# A nanobody against a helical surface of a Bacillales tRNA methyltransferase

A surface that mixes oily and polar groups asks two things of a binder. Aromatic and aliphatic side chains must be covered closely enough to exclude water, while the charges and amides among them must either find partners or stay wet. The site considered here poses that problem across a group of helices and their adjoining loops. It belongs to a tRNA methyltransferase from Bacillales, and the sequence may represent just one domain.

Target sequence: MKIFENIINHKVSTITTEELLKYAKQFQISINQTQAKQIANYLRGKQVNIFQDSERSKIIKEIAKIAGPDTAREVNKLFMQFTK

The binder is a 126-residue nanobody that reaches the target with its three variable loops, CDR1, CDR2 and CDR3.

Starting sequence: EVQLQASGGGLVQAGGSLRLSCAASGRTFLAISMAWFRQAPGKEREFVTAILFFVGYKSYTDSVKGRFTISRDNAKNTVYLEMNSLKPEDTAVYYCATGRSLRPEAPRRIDGMNYWGQGTQVTVSS

The predicted pose of the binder on its target:
Amino acid sequence: MKIFENIINHKVSTITTEELLKYAKQFQISINQTQAKQIANYLRGKQVNIFQDSERSKIIKEIAKIAGPDTAREVNKLFMQFTK
Amino acid sequence: EVQLQASGGGLVQAGGSLRLSCAASGRTFLAISMAWFRQAPGKEREFVTAILFFVGYKSYTDSVKGRFTISRDNAKNTVYLEMNSLKPEDTAVYYCATGRSLRPEAPRRIDGMNYWGQGTQVTVSS
Repeated sequence: MKIFENIINHKVSTITTEELLKYAKQFQISINQTQAKQIANYLRGKQVNIFQDSERSKIIKEIAKIAGPDTAREVNKLFMQFTK
Repeated sequence: EVQLQASGGGLVQAGGSLRLSCAASGRTFLAISMAWFRQAPGKEREFVTAILFFVGYKSYTDSVKGRFTISRDNAKNTVYLEMNSLKPEDTAVYYCATGRSLRPEAPRRIDGMNYWGQGTQVTVSS
């Protein structure tokens, strides 16, 4: 179980701007290229565990700063669903 | 709101091969994993294989490892199950299902699936 969490967390920490835009479109999240670049830069190199509530909250707060509270709320809903 | 259509079943002799397809339509962005389950007459539905799309992770029940391969065509929202070296005990209705969890154990359980297809019959004769 933890090995798969590490694989998923590693993918999150290496996500590119292009991938982030692709996923945002796929999940109907509104972000532009500048916001996606800022979010990807924030995630790059961090050892974030998206399955841990406190670490997810830090990501959501940063998304709120970059893309606004409505976008952050929508992303949080998806994270909660995906990490159950 | 995801509709799943399973197809490709049929009658084959033991040792033969079949390819099942599961096409997704509707709000396909809600499907982040897809799994195949099977149900033989008088038995409970059981896990066969799954793919977790985000990282391409695949899992198989022990009895099909080395014989079955799951794959995905992202452009067609379609998942395939290549079944080789088929045995009479593989006879079942095969169901595809989709789920919303990134947890690798979720697609192995019936209650981890959100949407189900109708199923396709696979019959393996000796």

Residues are numbered sequentially along each chain, without an antibody numbering scheme. Every structure and outcome here comes from computation, and none from an assay. Each variant is made from, and compared with, the best design so far, called the parent.

## CDR2 and the target's first helix

We begin with leucine in place of Phe54 and arginine in place of Tyr57 on the binder. Phe54 rests against the target's Ile8, Lys11, Val12 and Tyr23, and Tyr57 against its Phe4. Relative to the parent, predicted binding deteriorates. The variant cannot be placed reliably on the target, so there are no new contacts to read. Removing both aromatic rings plausibly leaves a nonpolar surface poorly covered, though we cannot divide the loss between the two substitutions.

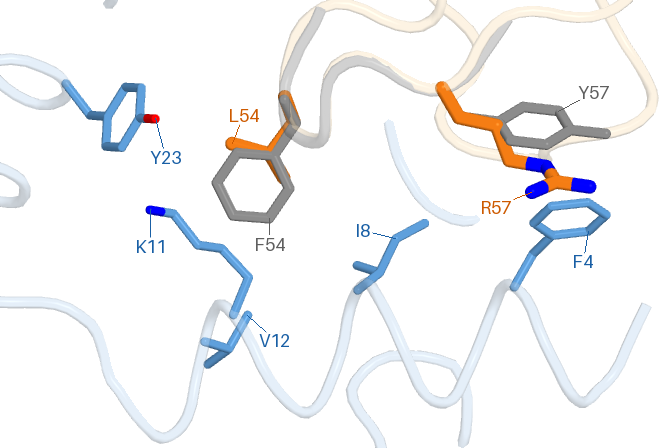
Leucine at 54 and arginine at 57, laid onto the parent's pose near target Phe4, Ile8, Lys11, Val12 and Tyr23, with old side chains gray, new ones orange and target residues blue. Dashes in these pictures mark polar contacts in a single prediction; the discussion ignores those that don't recur across predictions.

## CDR3 and the ends of the target chain

Next comes aspartate in place of the binder's Asn114, which has no consistent contact with the target. Modelled target engagement is comparable to the parent's. The aspartate makes no lasting contact either, so the added charge probably lies too far from the interface to matter. The parent stays as it is.

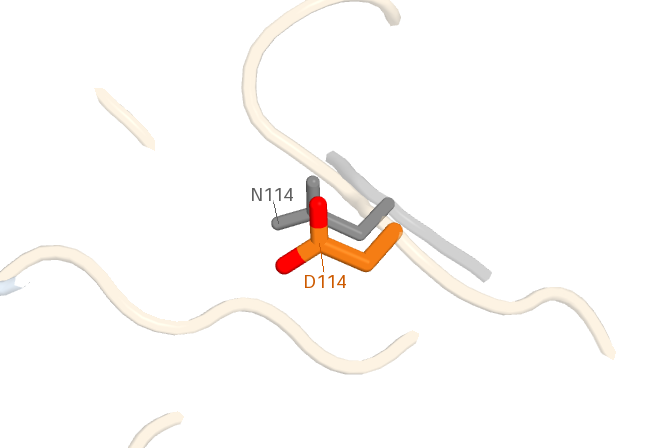
Aspartate in place of Asn114, with no target residue close enough to be drawn.

Now consider methionine in place of Glu105, a binder residue that only grazes the target's Met1. The effect on predicted binding, judged against the parent, is neutral. The methionine settles against nothing on the target, and the substitution is not kept. A nonpolar side chain presumably helps only where it has a surface to bury.

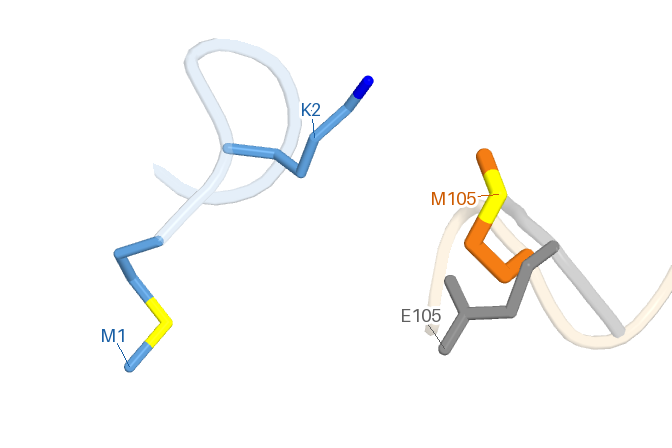
Methionine in place of Glu105, beside target Met1 and Lys2.

Another variant has phenylalanine in place of Leu102. This leucine lies among the target's Ile8, Phe51 and Phe82, and its backbone hydrogen-bonds to the backbone of Phe82. Binding is predicted to weaken relative to the parent, and no dependable pose emerges. Both side chains are hydrophobic, so shape is the likely problem: a broad, rigid ring may not fit where the branched leucine does.

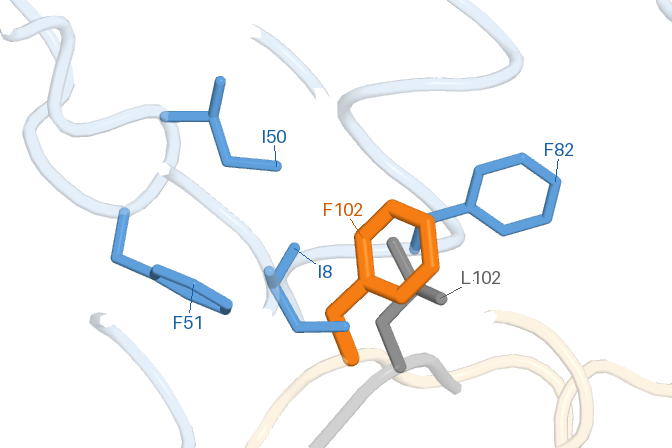
Phenylalanine in place of Leu102, with target Ile8, Ile50, Phe51 and Phe82.

The same leucine changes again in a variant with threonine in place of Arg100 and methionine in place of Leu102. In the parent, Arg100 leans on the target's Gln81. Computed engagement is reduced, and the position of the binder becomes uncertain. The result fits a preference for leucine's shape at 102, but the threonine could also be responsible.

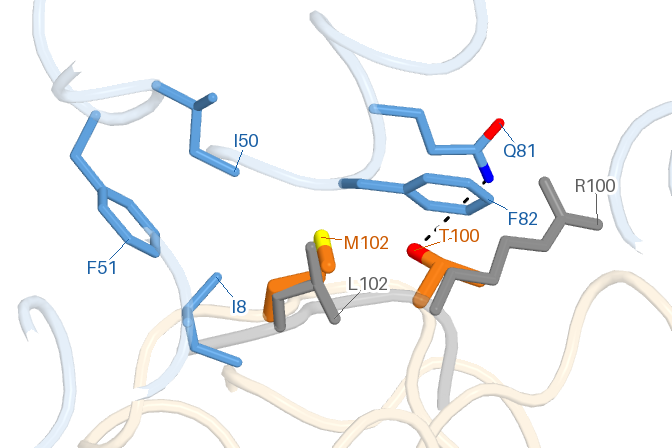
Threonine at 100 and methionine at 102, with target Ile8, Ile50, Phe51, Gln81 and Phe82.

Between those positions, we try proline in place of Ser101, which hydrogen-bonds to the backbone of the target's last residue, Lys84. The predicted effect is a reduction in binding, again without a trustworthy pose. Proline has neither a hydroxyl nor a backbone NH to donate, and its ring restricts the main chain. Either the missing bond or a distorted loop could account for the loss.

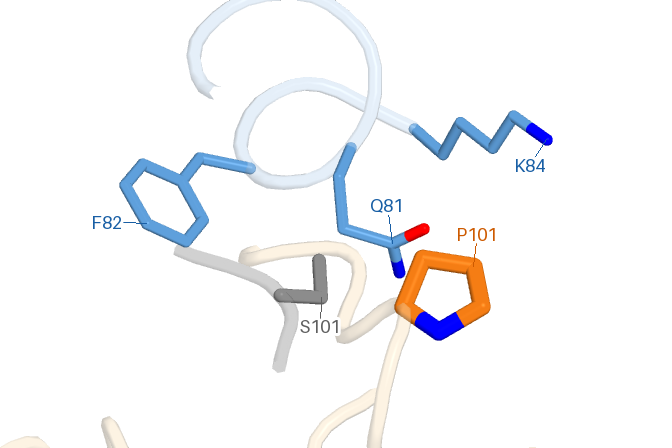
Proline in place of Ser101, laid onto the parent's pose near target Gln81, Phe82 and Lys84.

## Where CDR3 meets the other loops

The next variant carries phenylalanine in place of Leu52 and lysine in place of Arg100. Leu52 has no regular target partner in this parent, while Arg100 touches the target's Gln81. Relative to the parent, predicted binding is essentially unchanged.

The new ring reaches the target's Phe4, and the lysine just brushes its Gln81 and Phe82. Binder Ser101 gains a hydrogen bond to the backbone of target Phe82, while binder Phe29 leaves target Gln26 and Phe27. The gains and losses may cancel, or may each be minor. Neither substitution is carried forward.

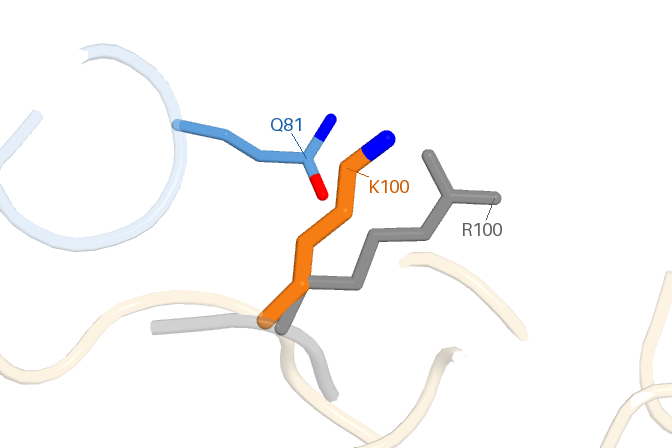
Lysine in place of Arg100, beside target Gln81.

We then take tyrosine in place of Phe29 together with serine in place of Arg103. Phe29 lies along the target's Gln26, Phe27 and Gln28. Arg103 forms a salt bridge with the target's Glu5, rests on its Phe51, Thr83 and Lys84, and hydrogen-bonds to the backbone of the latter two. Modelled engagement falls below the parent's, and no convincing complex forms. Serine has neither arginine's reach nor its charge, which makes it the stronger suspect, although this pair cannot clear the tyrosine.

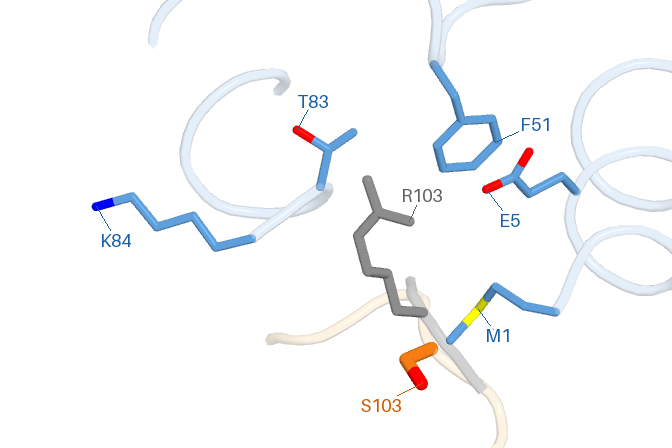
Serine in place of Arg103, with target Met1, Glu5, Phe51, Thr83 and Lys84.

Another pairing puts arginine in place of Leu30 and isoleucine in place of Arg100. Leu30 makes no persistent target contact, and Arg100 still lies against the target's Gln81. Judged against the parent, the effect on predicted binding is an improvement, and this variant becomes the parent.

Arg30 lies on the target's Phe27 and hydrogen-bonds to its Gln28, while Ile100 touches target Phe27, Gln81 and Phe82. Binder Phe29 gives up its packing on target Gln26, Phe27 and Gln28. Arginine seems suited to this mixed patch, since its long stem can cover a ring while its tip bonds to a polar group. Isoleucine adds nonpolar contact, so this variant alone cannot tell us which substitution helps.

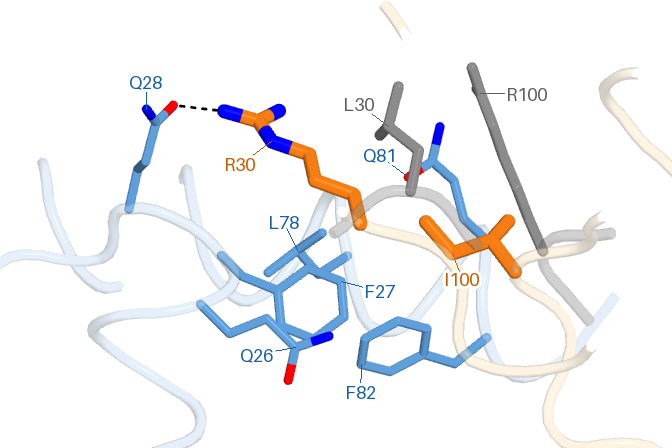
Arginine at 30 and isoleucine at 100, with target Gln26, Phe27, Gln28, Leu78, Gln81 and Phe82.

## Around target Phe82 and Phe4

Two binder side chains shrink together with valine in place of Ile32 and valine in place of Leu102. Ile32 touches the target's Phe27 and Phe82. In this parent, Leu102 touches target Ile8 and Phe82 and retains its backbone bond to Phe82. Relative to the parent, predicted binding deteriorates.

Val32 keeps the same partners and Val102 keeps the backbone bond, but Val102 falls short of target Ile8. Elsewhere, binder Phe54, Val55 and Ile100 lose target Val12, Lys11 and Phe82, respectively, while binder Leu52 and Pro104 pick up target Phe4 and Met1. The shorter side chains probably underfill the interface, though either could be the main cause.

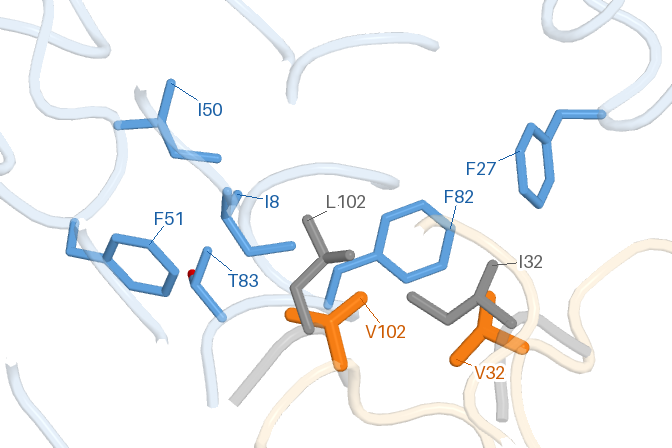
Valine at both 32 and 102, with target Ile8, Phe27, Ile50, Phe51, Phe82 and Thr83.

Position 103 now changes alone, with leucine in place of Arg103. In this parent the arginine pairs with the target's Glu5, lies against its Phe51, Thr83 and Lys84, and bonds to the Thr83 backbone. Predicted engagement is greatly reduced, and the binder has no well-defined pose. Leucine offers nonpolar surface, but its side chain can make neither a salt bridge nor a hydrogen bond. Together with the serine variant, this suggests that the position needs arginine's length and charged tip.

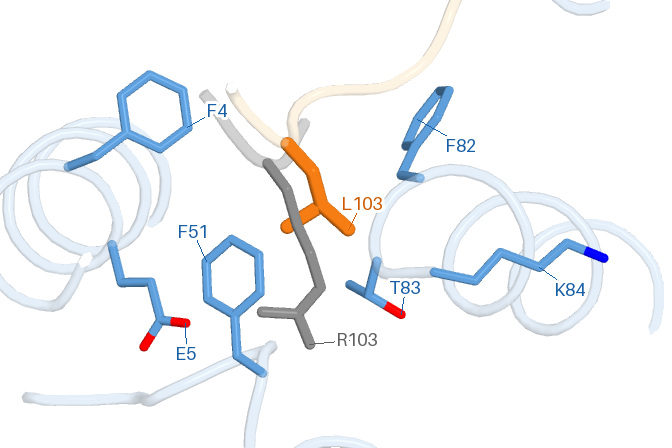
Leucine in place of Arg103, with target Phe4, Glu5, Phe51, Phe82, Thr83 and Lys84.

Next is glutamine in place of Ile100, whose side chain touches the target's Phe27, Gln81 and Phe82. The computed effect on binding is neutral, and the parent keeps its isoleucine. Glutamine retains only the contact with target Gln81, so the aromatic contacts from this position seem to contribute little. That points indirectly to Arg30 as the more useful half of the earlier pair.

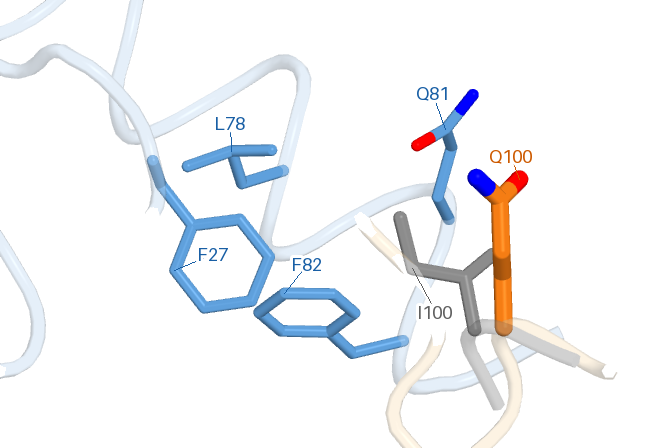
Glutamine in place of Ile100, with target Phe27, Leu78, Gln81 and Phe82.

Further along the loop, we put glutamate in place of Pro104, which rests on the target's Phe4. Relative to the parent, predicted binding improves, and the glutamate is carried forward. It also rests on Phe4 and forms no salt bridge with the target, so its own contacts do not explain the gain. Binder Leu52 now reaches target Phe4, and binder Leu102 regains target Phe51. Releasing proline's backbone constraint may let the loops settle more closely.

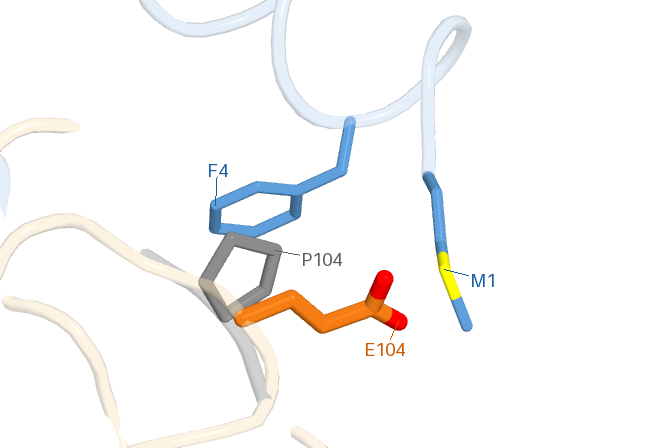
Glutamate in place of Pro104, near target Met1 and Phe4.

## The CDR1 and CDR2 face

In CDR2 we try lysine in place of Leu52, which in the current parent touches the target's Phe4. Modelled engagement drops far below the parent's.

Lysine still touches Phe4, but binder Phe54 loses target Ile8 and Val12, and the backbone of binder Ala31 loses its hydrogen bond to target Gln26. New contacts from binder Ser101 to the target's Phe82 backbone and from binder Glu104 to target Lys2 do not compensate. Since phenylalanine was tolerated at 52 in an earlier pair, the likely trouble is a charge placed in nonpolar surroundings.

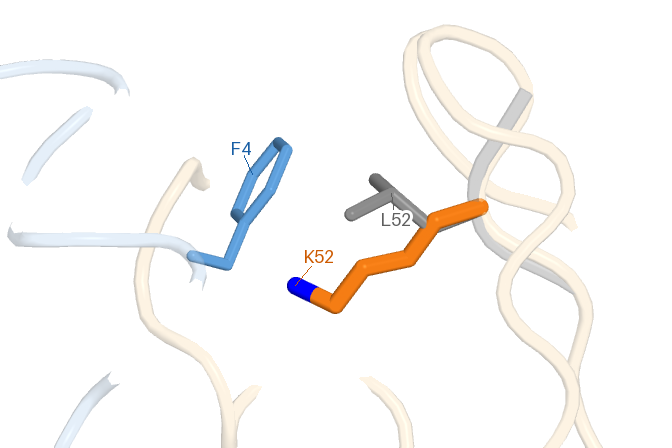
Lysine in place of Leu52 near target Phe4, with the parent laid onto the variant's pose.

Nearby comes glutamate in place of Phe54, the binder ring that spans target Ile8, Lys11, Val12 and Tyr23. The effect on predicted binding is a reduction.

Glutamate touches and hydrogen-bonds to Tyr23 but abandons the rest of that patch. Binder Arg30 and Ala31 lose their bonds to target Gln28 and Gln26, binder Val55 trades target Ile7 for Phe4, and binder Ser101 bonds to the target's Phe82 backbone. An exposed hydrogen bond is probably poor payment for lost hydrophobic burial. The earlier variant containing leucine here also fits a need for a broad ring.

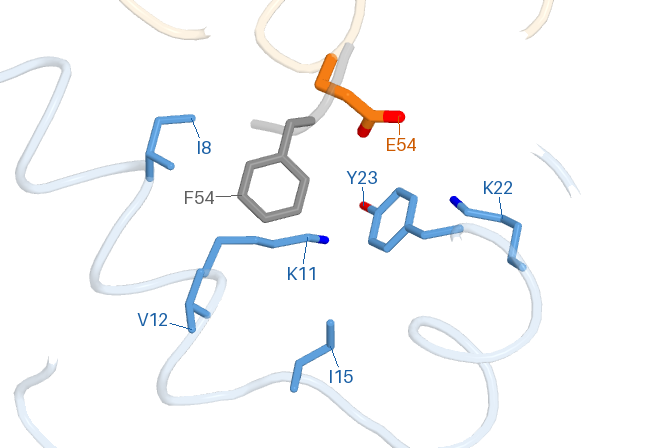
Glutamate in place of Phe54, with target Ile8, Lys11, Val12, Ile15, Lys22 and Tyr23.

In CDR1 we test isoleucine in place of Arg30, which covers the target's Phe27 and bonds to its Gln28. Binding is predicted to be weaker than the parent's. Isoleucine still touches Phe27, but the hydrogen bond is gone, and binder Ile100 loses its own contact with that ring. Considering also the starting leucine, which made no stable contact, this position seems to favor reach and a polar tip over hydrophobicity alone.

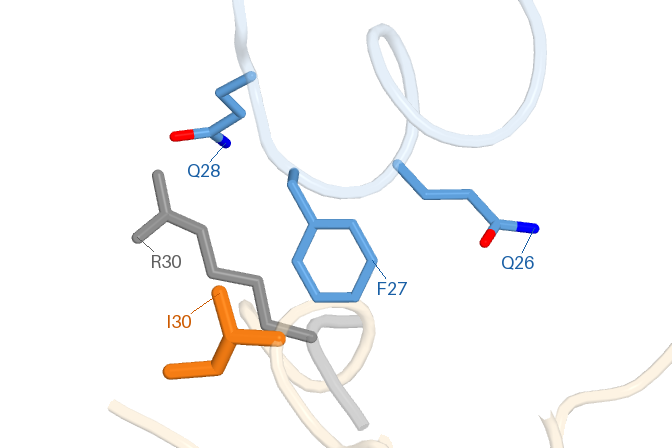
Isoleucine in place of Arg30, with target Gln26, Phe27 and Gln28.

Another variant combines glycine in place of Ala31 with phenylalanine in place of Val55. Ala31 bonds through its backbone to the target's Gln26, and Val55 nestles against target Ile7, Ile8 and Lys11. Computed engagement is sharply reduced.

Gly31 holds no consistent contact, and Phe55 touches target Phe4 and Ile7 while losing Ile8 and Lys11. Binder Arg30, Ile32 and Phe54 also lose target Gln28, Phe27 and Val12, respectively. Glycine may loosen CDR1, the larger ring may push CDR2 outward, or both may happen.

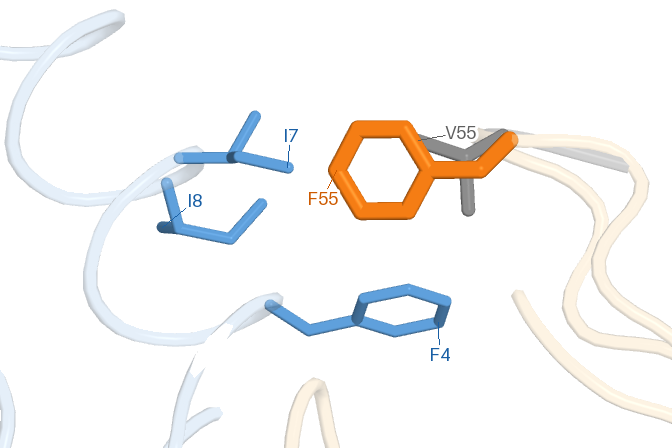
Phenylalanine in place of Val55 near target Phe4, Ile7 and Ile8, with the parent laid onto the variant's pose.

We return to position 32 with methionine in place of Ile32, which sits against the target's Phe27 and Phe82. Judged against the parent, the effect on predicted binding is a large improvement, and this variant becomes the parent.

Met32 keeps both phenylalanines and also reaches the target's Tyr23. Binder Val55 gains target Phe4, while binder Leu102 loses target Phe51. Methionine is long, unbranched and flexible, and its polarizable sulfur sits well against aromatic rings. It probably fills space that isoleucine, and the valine tried earlier, cannot reach.

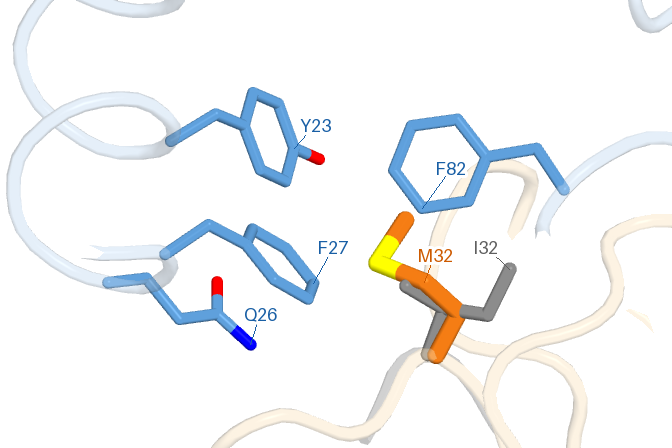
Methionine in place of Ile32, with target Tyr23, Gln26, Phe27 and Phe82.

On this parent we put tyrosine in place of Val55, which now touches the target's Phe4, Ile7, Ile8 and Lys11. Relative to the parent, predicted binding deteriorates severely.

Tyrosine retains only Phe4 and Ile8 of those partners. In CDR1, Met32 loses target Tyr23, and Thr28 and Ala31 lose their hydrogen bonds to target Gln28 and Gln26, although Phe29 picks up target Phe27 and Gln28. As in the variant with phenylalanine at 55, the disturbance extends to another loop. An aromatic ring here seems too bulky to let the binder sit properly.

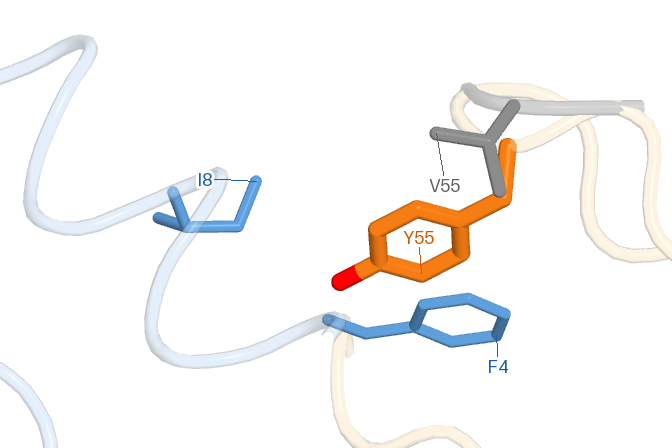
Tyrosine in place of Val55 near target Phe4 and Ile8, with the parent laid onto the variant's pose.

## What the target wants from a binder

The best design overall carries arginine in place of Leu30, methionine in place of Ile32, isoleucine in place of Arg100 and glutamate in place of Pro104. Its interface is modelled with confidence, and it is predicted to bind far better than the starting design.

Final sequence: EVQLQASGGGLVQAGGSLRLSCAASGRTFRAMSMAWFRQAPGKEREFVTAILFFVGYKSYTDSVKGRFTISRDNAKNTVYLEMNSLKPEDTAVYYCATGISLREEAPRRIDGMNYWGQGTQVTVSS

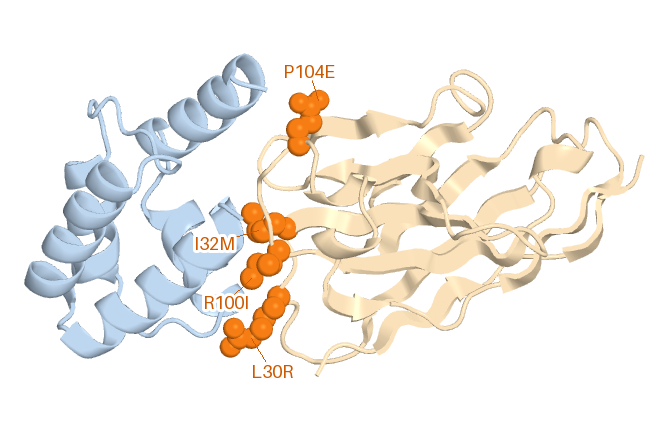
The whole final complex, with the target pale blue, the binder pale orange and side chains that differ from the start shown as orange spheres.

The predictions favor a nonpolar center with closely matched shapes. On the binder, that means methionine at 32 among the target's Tyr23, Phe27 and Phe82, an aromatic ring at 54 over target Ile8, Lys11, Val12 and Tyr23, and a compact valine at 55 against the first helix. Position 52 does best with a nonpolar side chain near target Phe4. Leucine remains the preferred residue at 102, where the backbone also bonds to target Phe82.

Around that center, the predictions favor long side chains with polar tips: binder Arg103 for target Glu5 and the Thr83 backbone, and binder Arg30 for target Phe27 and Gln28. They also favor keeping Ser101, which bonds to the target's Lys84 backbone, and prefer glutamate to proline at 104 for reasons that remain unclear. Binder positions 100, 105 and 114 appear tolerant among the residues tried.

The changes to avoid, by these predictions, are lysine at 52, glutamate at 54, aromatic bulk at 55 or 102, proline at 101, and a shorter hydrophobic side chain in place of the arginine at 30 or 103.